Editing a nanobody against a bacterial TusA family protein

The target was a small bacterial sulfurtransferase of the TusA family, and the binder was a nanobody. Its site spanned a target strand with the loop leading into it, and the end of a neighbouring helix with the loop that follows. Nothing here was measured experimentally: the structures and the effects on binding are all computational predictions.

Target sequence: MSDGTPKHDAEWDAGDMGCGDLVLELRLRLKDMAAGKVLKLRATDPGAPEDIPAWCGLTGHSLTHKQHPNYWIKRK

Starting nanobody: QVQLVESGGGLVQAGDSLRLSCAASGRTSSLAAMAWFRQAPGKEREFVAAILLRSGLLYYADSVRGRFTISKDNAKNTVNLRMNSLKSEDTAIYYCAARTSREKLWEFGPEEFDYWGQGTQVTVSS

Computed backbone of the complex, before any changes:
Amino acid sequence: MSDGTPKHDAEWDAGDMGCGDLVLELRLRLKDMAAGKVLKLRATDPGAPEDIPAWCGLTGHSLTHKQHPNYWIKRK
Amino acid sequence: QVQLVESGGGLVQAGDSLRLSCAASGRTSSLAAMAWFRQAPGKEREFVAAILLRSGLLYYADSVRGRFTISKDNAKNTVNLRMNSLKSEDTAIYYCAARTSREKLWEFGPEEFDYWGQGTQVTVSS
Repeated sequence: MSDGTPKHDAEWDAGDMGCGDLVLELRLRLKDMAAGKVLKLRATDPGAPEDIPAWCGLTGHSLTHKQHPNYWIKRK
Repeated sequence: QVQLVESGGGLVQAGDSLRLSCAASGRTSSLAAMAWFRQAPGKEREFVAAILLRSGLLYYADSVRGRFTISKDNAKNTVNLRMNSLKSEDTAIYYCAARTSREKLWEFGPEEFDYWGQGTQVTVSS
């Protein structure tokens, strides 16, 4: 395992989308995934390292790995 | 109602790259997702990659993840499949497919897709 990242099922590149829009759009995209599946999110916004973990904690989705600008989020 | 036309197939060497395109016409605003499937001789048609048209979510079969990239050109209403590091087992007829139902967009059985292109042959020689 060269980088230790988990497997993922879907991918989304959010680019530098700001934190408010980012979590809103992330919520919508997770609705297009089956429960238990993993999204690989690319988010280059400098707030993402703090915002994504906090959002996952609030919503109950699991942040299974974090390596900015990439985040692996398991849909609840 | 929706017509799909594939292009870009051909004969290439192992390790090469190839880009397939799928042009969609007709009532394309009704489409929820577009996908690529492939069928090798003696095998069932298998899912390769999909793009969900509203959300932009991308899905890949495990066998192509990291080598193939699906993308959409909104200006041209086309979906592309860039295939890198091609292997002989990638040899198949590649089909573009599209669906209108927005239910369970994570399911990629061929029966979930309403519209199909004619297919384009990709042959990878060693």

Numbering is sequential along each chain, not by an antibody scheme. At the start, the binder's CDR2 lay between the target's Asp9 to Trp12 stretch and its helix residues Arg29 and Asp32. CDR3 reached the helix end, and binder framework residues Tyr60 and Arg65 met target Glu11 and His8, respectively. Each round edited the best design so far, called the baseline, and was compared with it.

Round 1. The edit was Y59W in CDR2. Binder Tyr59 had rested against target Asp9 and Ala10 and hydrogen-bonded to the backbone of Asp32. The Y59W variant was predicted to gain affinity and became the baseline. Trp59 kept Asp9 and Ala10, gave up the hydrogen bond and reached target Met33, while binder Leu57 lost touch with Asp32. A broader ring against nonpolar surface was probably worth more than the hydroxyl.

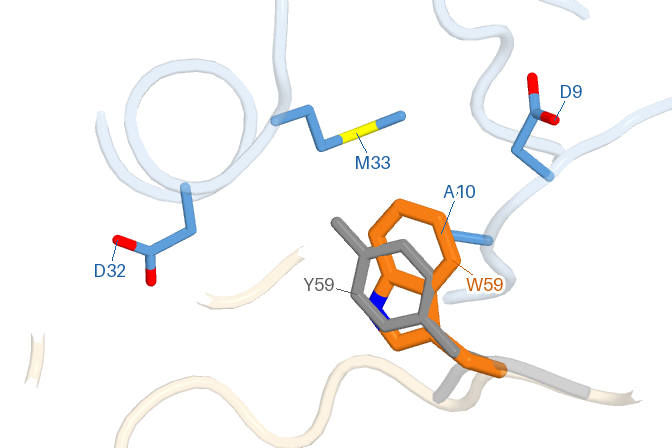
Y59W beside target Asp9, Ala10, Asp32 and Met33, with the old side chain gray, the new one orange and target residues blue. The close-ups each come from a single predicted structure, whose polar contacts are dashed; the discussion ignores those that don't recur across predictions.

Round 2. Next came S55T+G56T in CDR2. Binder Ser55 had hydrogen-bonded through its backbone to target Arg29, and Gly56 had grazed Glu11. Binding rose, per the model, and both edits were carried forward. Thr55 kept the bond and also leaned against Arg29, while Thr56 brushed Glu11 and Trp12. Binder Leu57 traded target Trp12 for Ala10. Threonine's methyl may have added packing at 55, or the loop may have stiffened without glycine, but neither edit was tested alone.

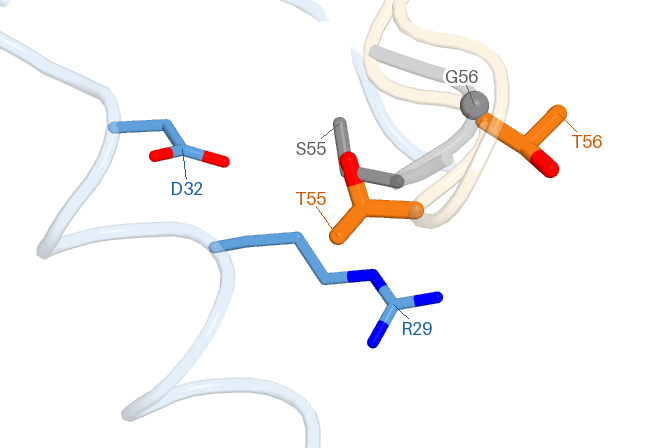
S55T+G56T with target Arg29 and Asp32.

Round 3. L52D+L57F changed two CDR2 leucines. Binder Leu52 had sat against target Asp32, and Leu57 against Ala10, Arg29 and Met33. Under this pair, predicted affinity moved sharply downward, and the baseline stayed. The model could not place the binder reliably, so there were no new contacts to read. An aspartate facing Asp32 could be repelled, and a rigid phenyl ring might not fit between strand and helix; either could have been responsible.

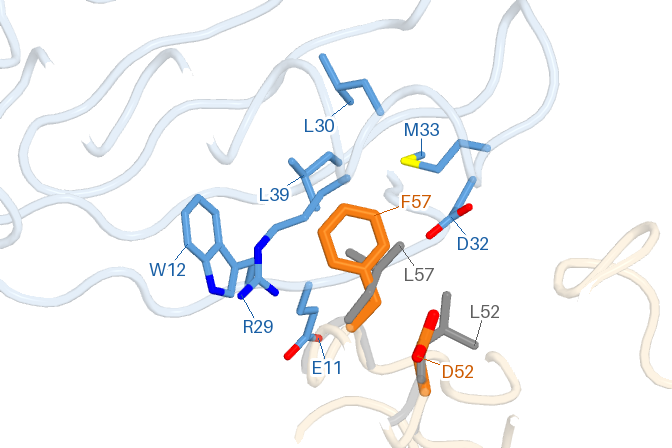
L52D+L57F with target Glu11, Trp12, Arg29, Leu30, Asp32, Met33 and Leu39.

Round 4. The edit was T55I, where binder Thr55 had both touched target Arg29 and made a backbone hydrogen bond to it. From what the model said, T55I likely diminished binding a great deal, and it was dropped. Ile55 still touched Arg29, but the backbone bond passed to binder Thr56. Isoleucine branches like threonine but is larger and has no hydroxyl, so this turn seemed to need a small, polar side chain to sit properly.

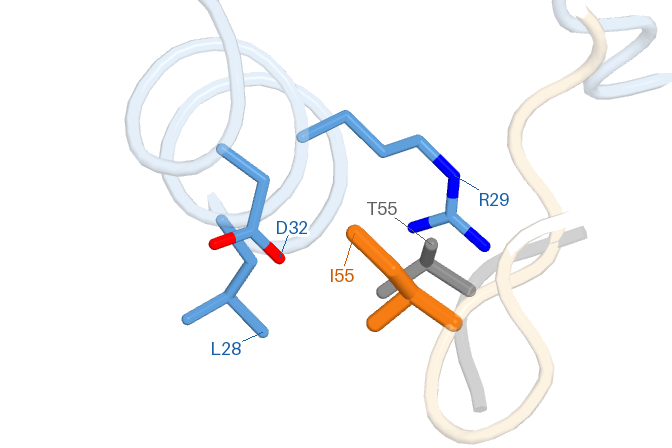
T55I with target Leu28, Arg29 and Asp32.

Round 5. T55I+W106L combined that edit at the Arg29 contact with one in CDR3, where binder Trp106 had covered target Asp32, Met33 and Ala34. The variant was predicted to lose a great deal of affinity and was set aside. No dependable binding geometry emerged. Leucine would cover less of the helix end than tryptophan, but T55I was already costly alone, so the effect of W106L could not be separated.

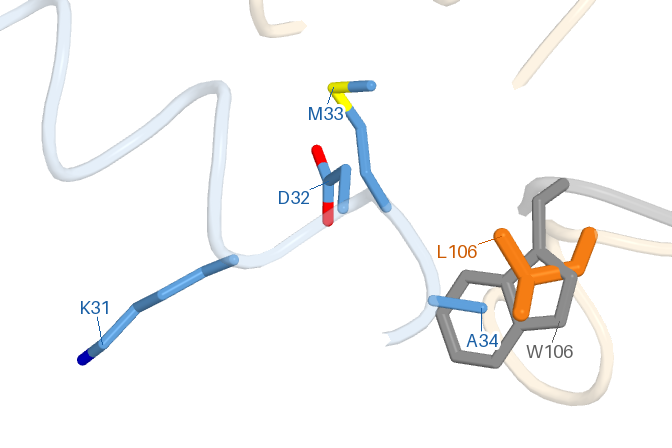
W106L near target Lys31, Asp32, Met33 and Ala34, with the variant laid onto the earlier design's pose.

Round 6. The edit was L58H in CDR2. Binder Leu58 had been hydrogen-bonded to target Glu11, backbone to backbone. Binding rose, per the model, and His58 joined the baseline. It kept that pairing, added a side-chain hydrogen bond to the Glu11 backbone and lay against that residue. Binder Leu57 regained Asp32 and lost Met33, while Trp59 lost Asp9 and Met33. Histidine probably helped because its ring can both pack and hydrogen-bond along a strand edge, whereas leucine's side chain can only pack.

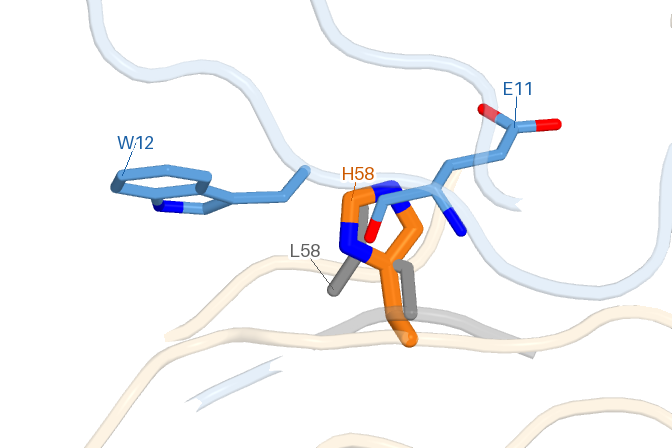
L58H with target Glu11 and Trp12.

Round 7. T100V changed a CDR3 threonine that had made no persistent contact with the target. Under T100V, predicted affinity stayed about level, and the baseline kept Thr100. Valine made no lasting contact either. Swapping a hydroxyl for a methyl preserves the shape, and away from the interface that apparently mattered little.

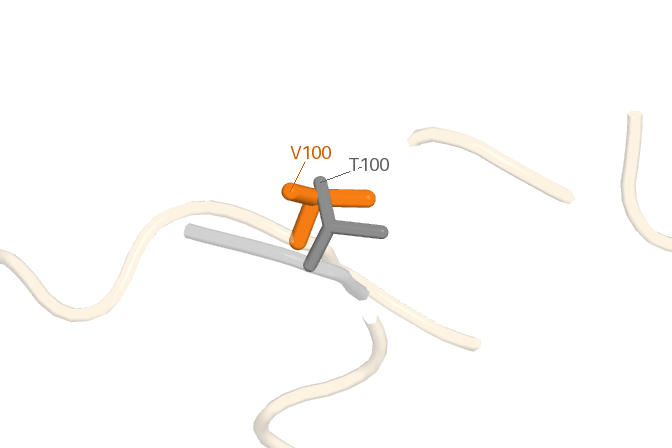
T100V, with no target residue close enough to be drawn.

Round 8. E112L+F113Y changed two CDR3 residues, neither of which had been in steady contact with the target. From what the model said, the pair likely diminished binding, and it was not kept. The new residues also stayed clear of the target, and the only gain was binder Arg65 settling against target His8. The contacts did not explain the decline, though an indirect effect on the shape of CDR3 was possible.

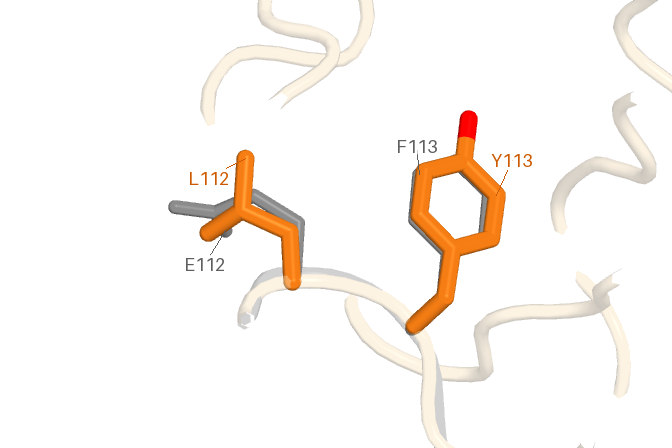
E112L+F113Y, with no target residue near enough to appear.

Round 9. The edit was T56P in CDR2, where binder Thr56 had only skimmed target Glu11 and Trp12. The T56P variant was predicted to lose much of its affinity, so Thr56 stayed. The complex could not be modelled with confidence. Proline removes the backbone NH and restricts the backbone's angles, which could have distorted a turn that accepted both glycine and threonine. A residue with little direct contact may still position its neighbours.

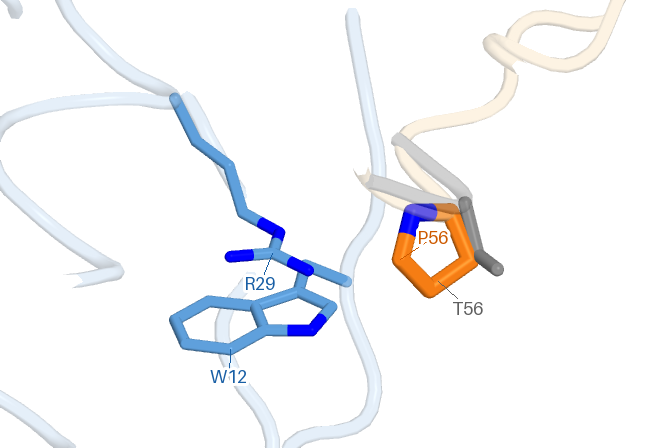
T56P with target Trp12 and Arg29.

Round 10. H58L+W59Y restored two starting residues. Binder His58 had held target Glu11 through backbone and side chain, and Trp59 had rested on Ala10. Binding dropped, per the model, and the baseline stood. Leu58 still paired with and touched Glu11 but lacked the side-chain hydrogen bond. Tyr59 touched Asp9 and Ala10 and recovered its bond to the Asp32 backbone. Binder Arg65 lost its hydrogen bond to His8 and its salt bridge with Glu11, and now simply lay against His8. The result agreed with rounds 1 and 6, and suggested that the polar network around Glu11 outweighed tyrosine's hydrogen bond.

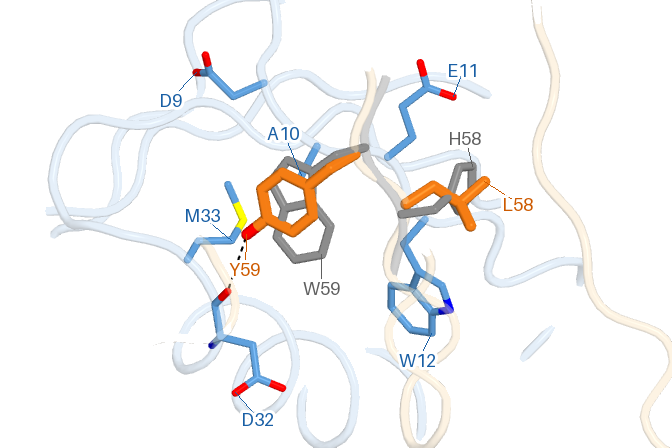
H58L+W59Y with target Asp9, Ala10, Glu11, Trp12, Asp32 and Met33.

Round 11. T55Q+L57K altered binder Thr55, the partner of target Arg29, and Leu57, which had nestled among Ala10, Arg29 and Asp32. Under these edits, predicted affinity moved far downward, and neither was kept. The binder's placement became uncertain. Glutamine may have been too long for the turn, and lysine would bring a positive charge into a tight space beside Arg29. Their separate effects were unknown.

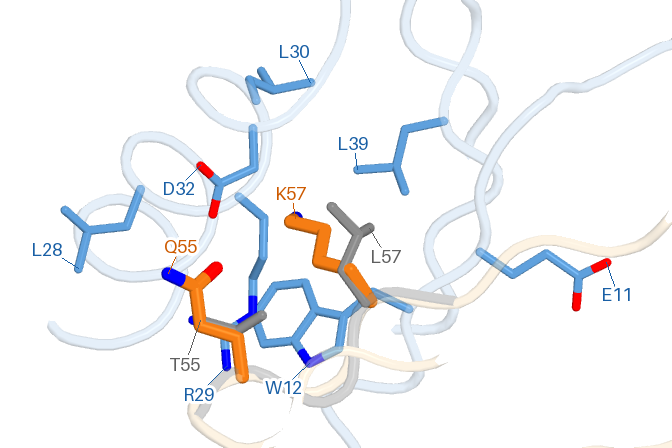
T55Q+L57K laid onto the earlier design's pose, with target Glu11, Trp12, Leu28, Arg29, Leu30, Asp32 and Leu39.

Round 12. The edits were L52F+L57Y. Binder Leu52 had touched target Asp32, and Leu57 had touched Ala10, Arg29 and Asp32. From what the model said, the pair likely diminished binding severely, and both leucines stayed. No trustworthy arrangement of the complex was found. Two aromatic rings could have crowded the helix, which would mean that shape mattered along with hydrophobicity, although either ring alone might have been the problem.

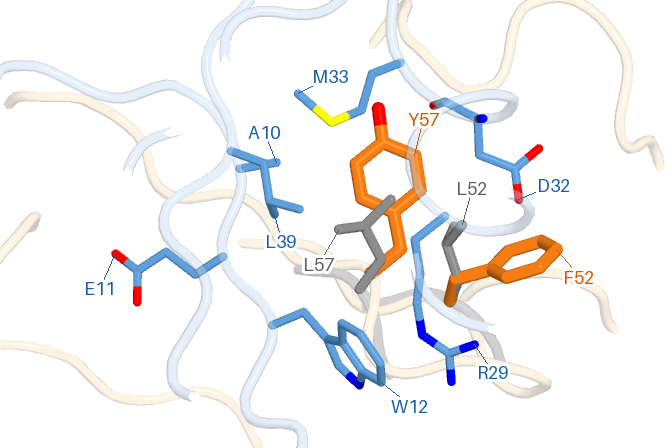
L52F+L57Y laid onto the earlier design's pose, with target Ala10, Glu11, Trp12, Arg29, Asp32, Met33 and Leu39.

Round 13. R54W changed a CDR2 arginine that had made only glancing contact with target Leu28. The variant was predicted to lose a large amount of affinity and was discarded. The model gave no reliable docking, and so light a starting contact did not explain the size of the loss. A rigid indole may have fitted poorly at the rim, or the arginine's charge may have been useful.

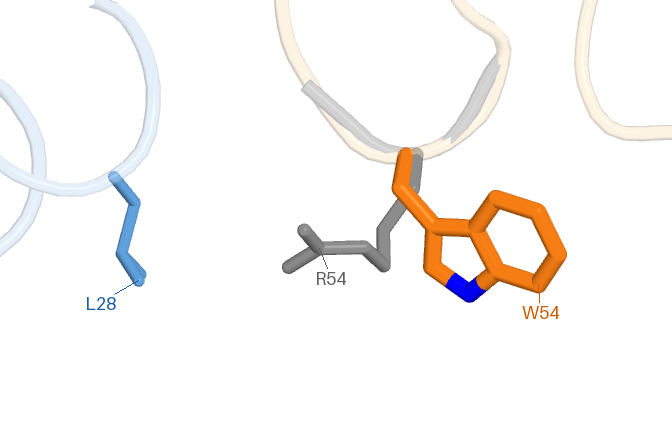
R54W near target Leu28, with the variant laid onto the earlier design's pose.

Round 14. The edit was L52K, where binder Leu52 had lain against target Asp32. Binding dropped steeply, per the model, and Leu52 remained. There was no well-defined complex to inspect. Lysine beside aspartate might suggest a salt bridge, but a charge is costly to shield from water unless the geometry is ideal. Together with the aspartate and phenylalanine variants, this pointed to a preference for a medium-sized nonpolar side chain.

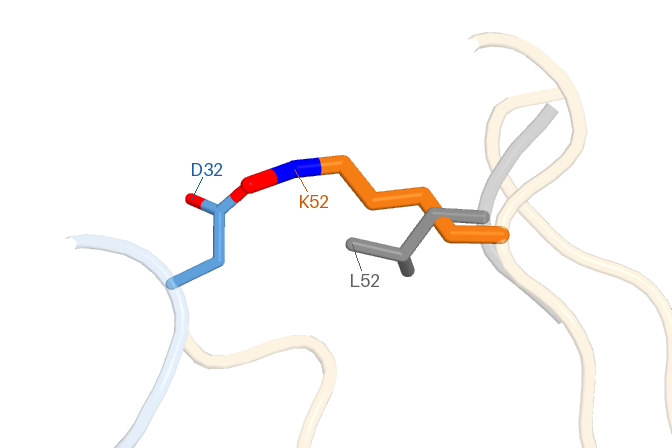
L52K with target Asp32.

Round 15. L57Q replaced the binder leucine lying among target Ala10, Arg29 and Asp32. Under L57Q, predicted affinity moved a long way downward, and the edit was dropped. The binding mode was left unresolved. Glutamine is close to leucine in size, so the likely cost was a polar amide in a spot suited to hydrocarbon. The paired rounds with phenylalanine, lysine and tyrosine here were also consistent with a preference for leucine.

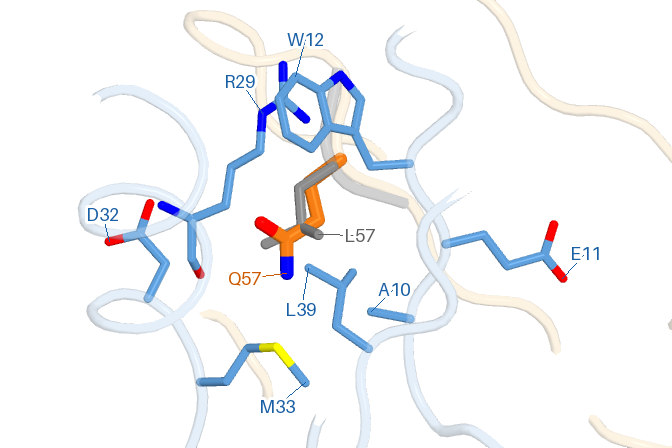
L57Q with target Ala10, Glu11, Trp12, Arg29, Asp32, Met33 and Leu39.

Round 16. The edit was W106Q in CDR3, where binder Trp106 had spanned target Asp32, Met33 and Ala34. From what the model said, W106Q likely diminished binding greatly, so the baseline was unchanged. Gln106 touched only Met33, and binder Leu57 lost Asp32. The broad indole probably capped the helix end and helped keep CDR2 seated, which a slim, polar chain could not do.

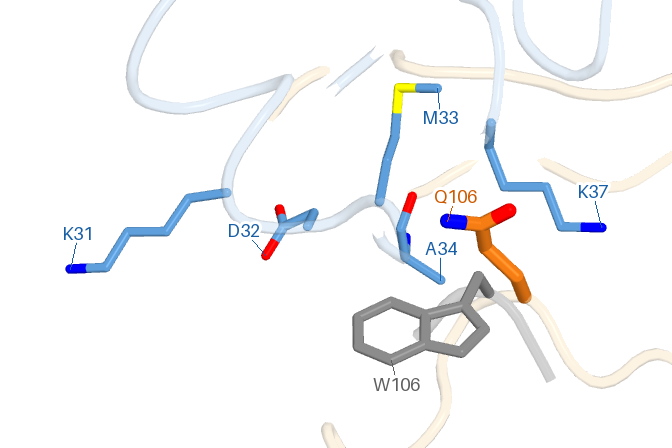
W106Q with target Lys31, Asp32, Met33, Ala34 and Lys37.

Round 17. T55Y+L105Q changed binder Thr55, which had engaged target Arg29, and Leu105 in CDR3, which had just brushed Asp32. The variant was predicted to lose a great deal of affinity and was not carried forward. The model did not settle on a credible complex. A bulky tyrosine went against the apparent preference for small residues at 55, but L105Q was never tested alone and may have contributed.

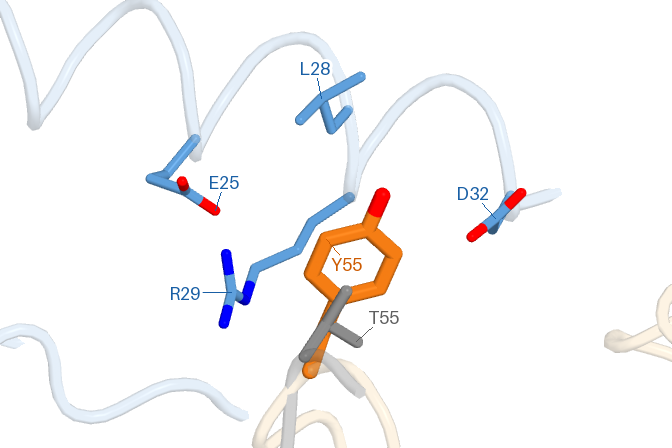
T55Y with target Glu25, Leu28, Arg29 and Asp32.

Round 18. W59Y+W106Y replaced binder Trp59, which had touched target Ala10, and Trp106, which had covered Asp32, Met33 and Ala34. Binding dropped heavily, per the model, and both tryptophans stayed. The binder could not be positioned with any certainty. Tyr59 had allowed a defined complex in earlier designs, which cast suspicion on the smaller ring at 106, though that edit was not isolated.

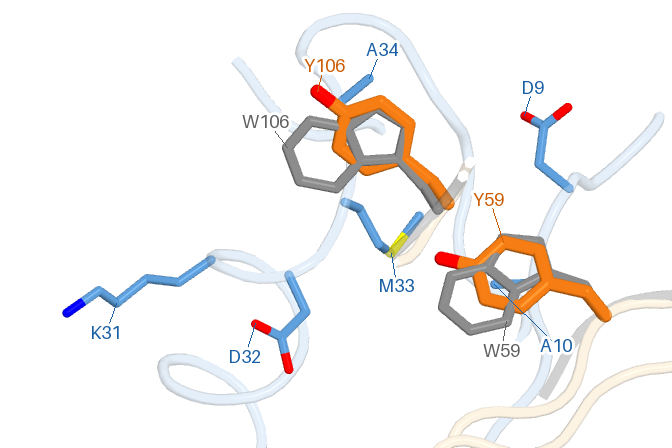
W59Y+W106Y with target Asp9, Ala10, Lys31, Asp32, Met33 and Ala34.

The best design overall was the baseline from round 6, carrying S55T+G56T+L58H+Y59W. It was predicted to bind far better than the starting nanobody, and its interface was modelled with confidence.

Final sequence: QVQLVESGGGLVQAGDSLRLSCAASGRTSSLAAMAWFRQAPGKEREFVAAILLRTTLHWYADSVRGRFTISKDNAKNTVNLRMNSLKSEDTAIYYCAARTSREKLWEFGPEEFDYWGQGTQVTVSS

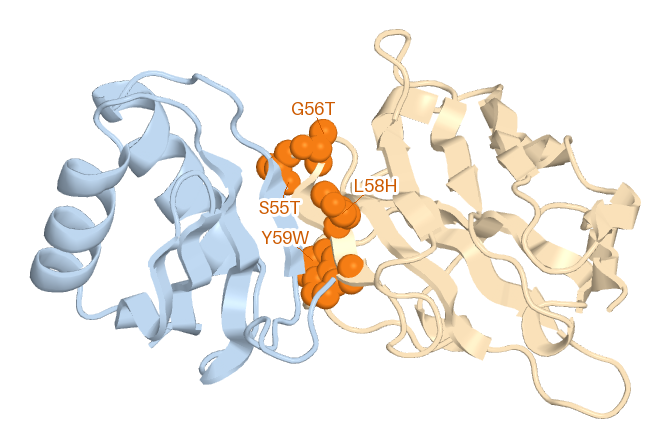
The whole final complex, with the target pale blue, the binder pale orange and the side chains that differ from the start as orange spheres.

For this target, the predictions favored a binder that held the strand and the helix end together. On the strand side, that meant backbone pairing with target Glu11, reinforced by a hydrogen-bonding histidine at binder position 58, and a large aromatic at 59 over Ala10. Binder Tyr60 lay against Glu11, and Arg65 bonded to His8 and Glu11, though neither was edited. On the helix side, the predictions favored leucine at 52 against Asp32, leucine at 57 among Ala10, Arg29 and Asp32, a small hydroxyl-bearing residue at 55 beside Arg29, and tryptophan at 106 across Asp32, Met33 and Ala34.

They disfavored charge at 52, a polar side chain at 57, larger residues at 55, tryptophan at 54, proline at 56 and shrinking Trp106. Aromatics at 52 and 57 also looked unfavorable, on the evidence of paired edits only, and CDR3 edits away from the interface brought no predicted gain. Although the site is rich in charged residues, the predictions favored covering Arg29 and Asp32 with well-fitted, uncharged side chains and concentrating the polar side-chain bonds around His8 and Glu11.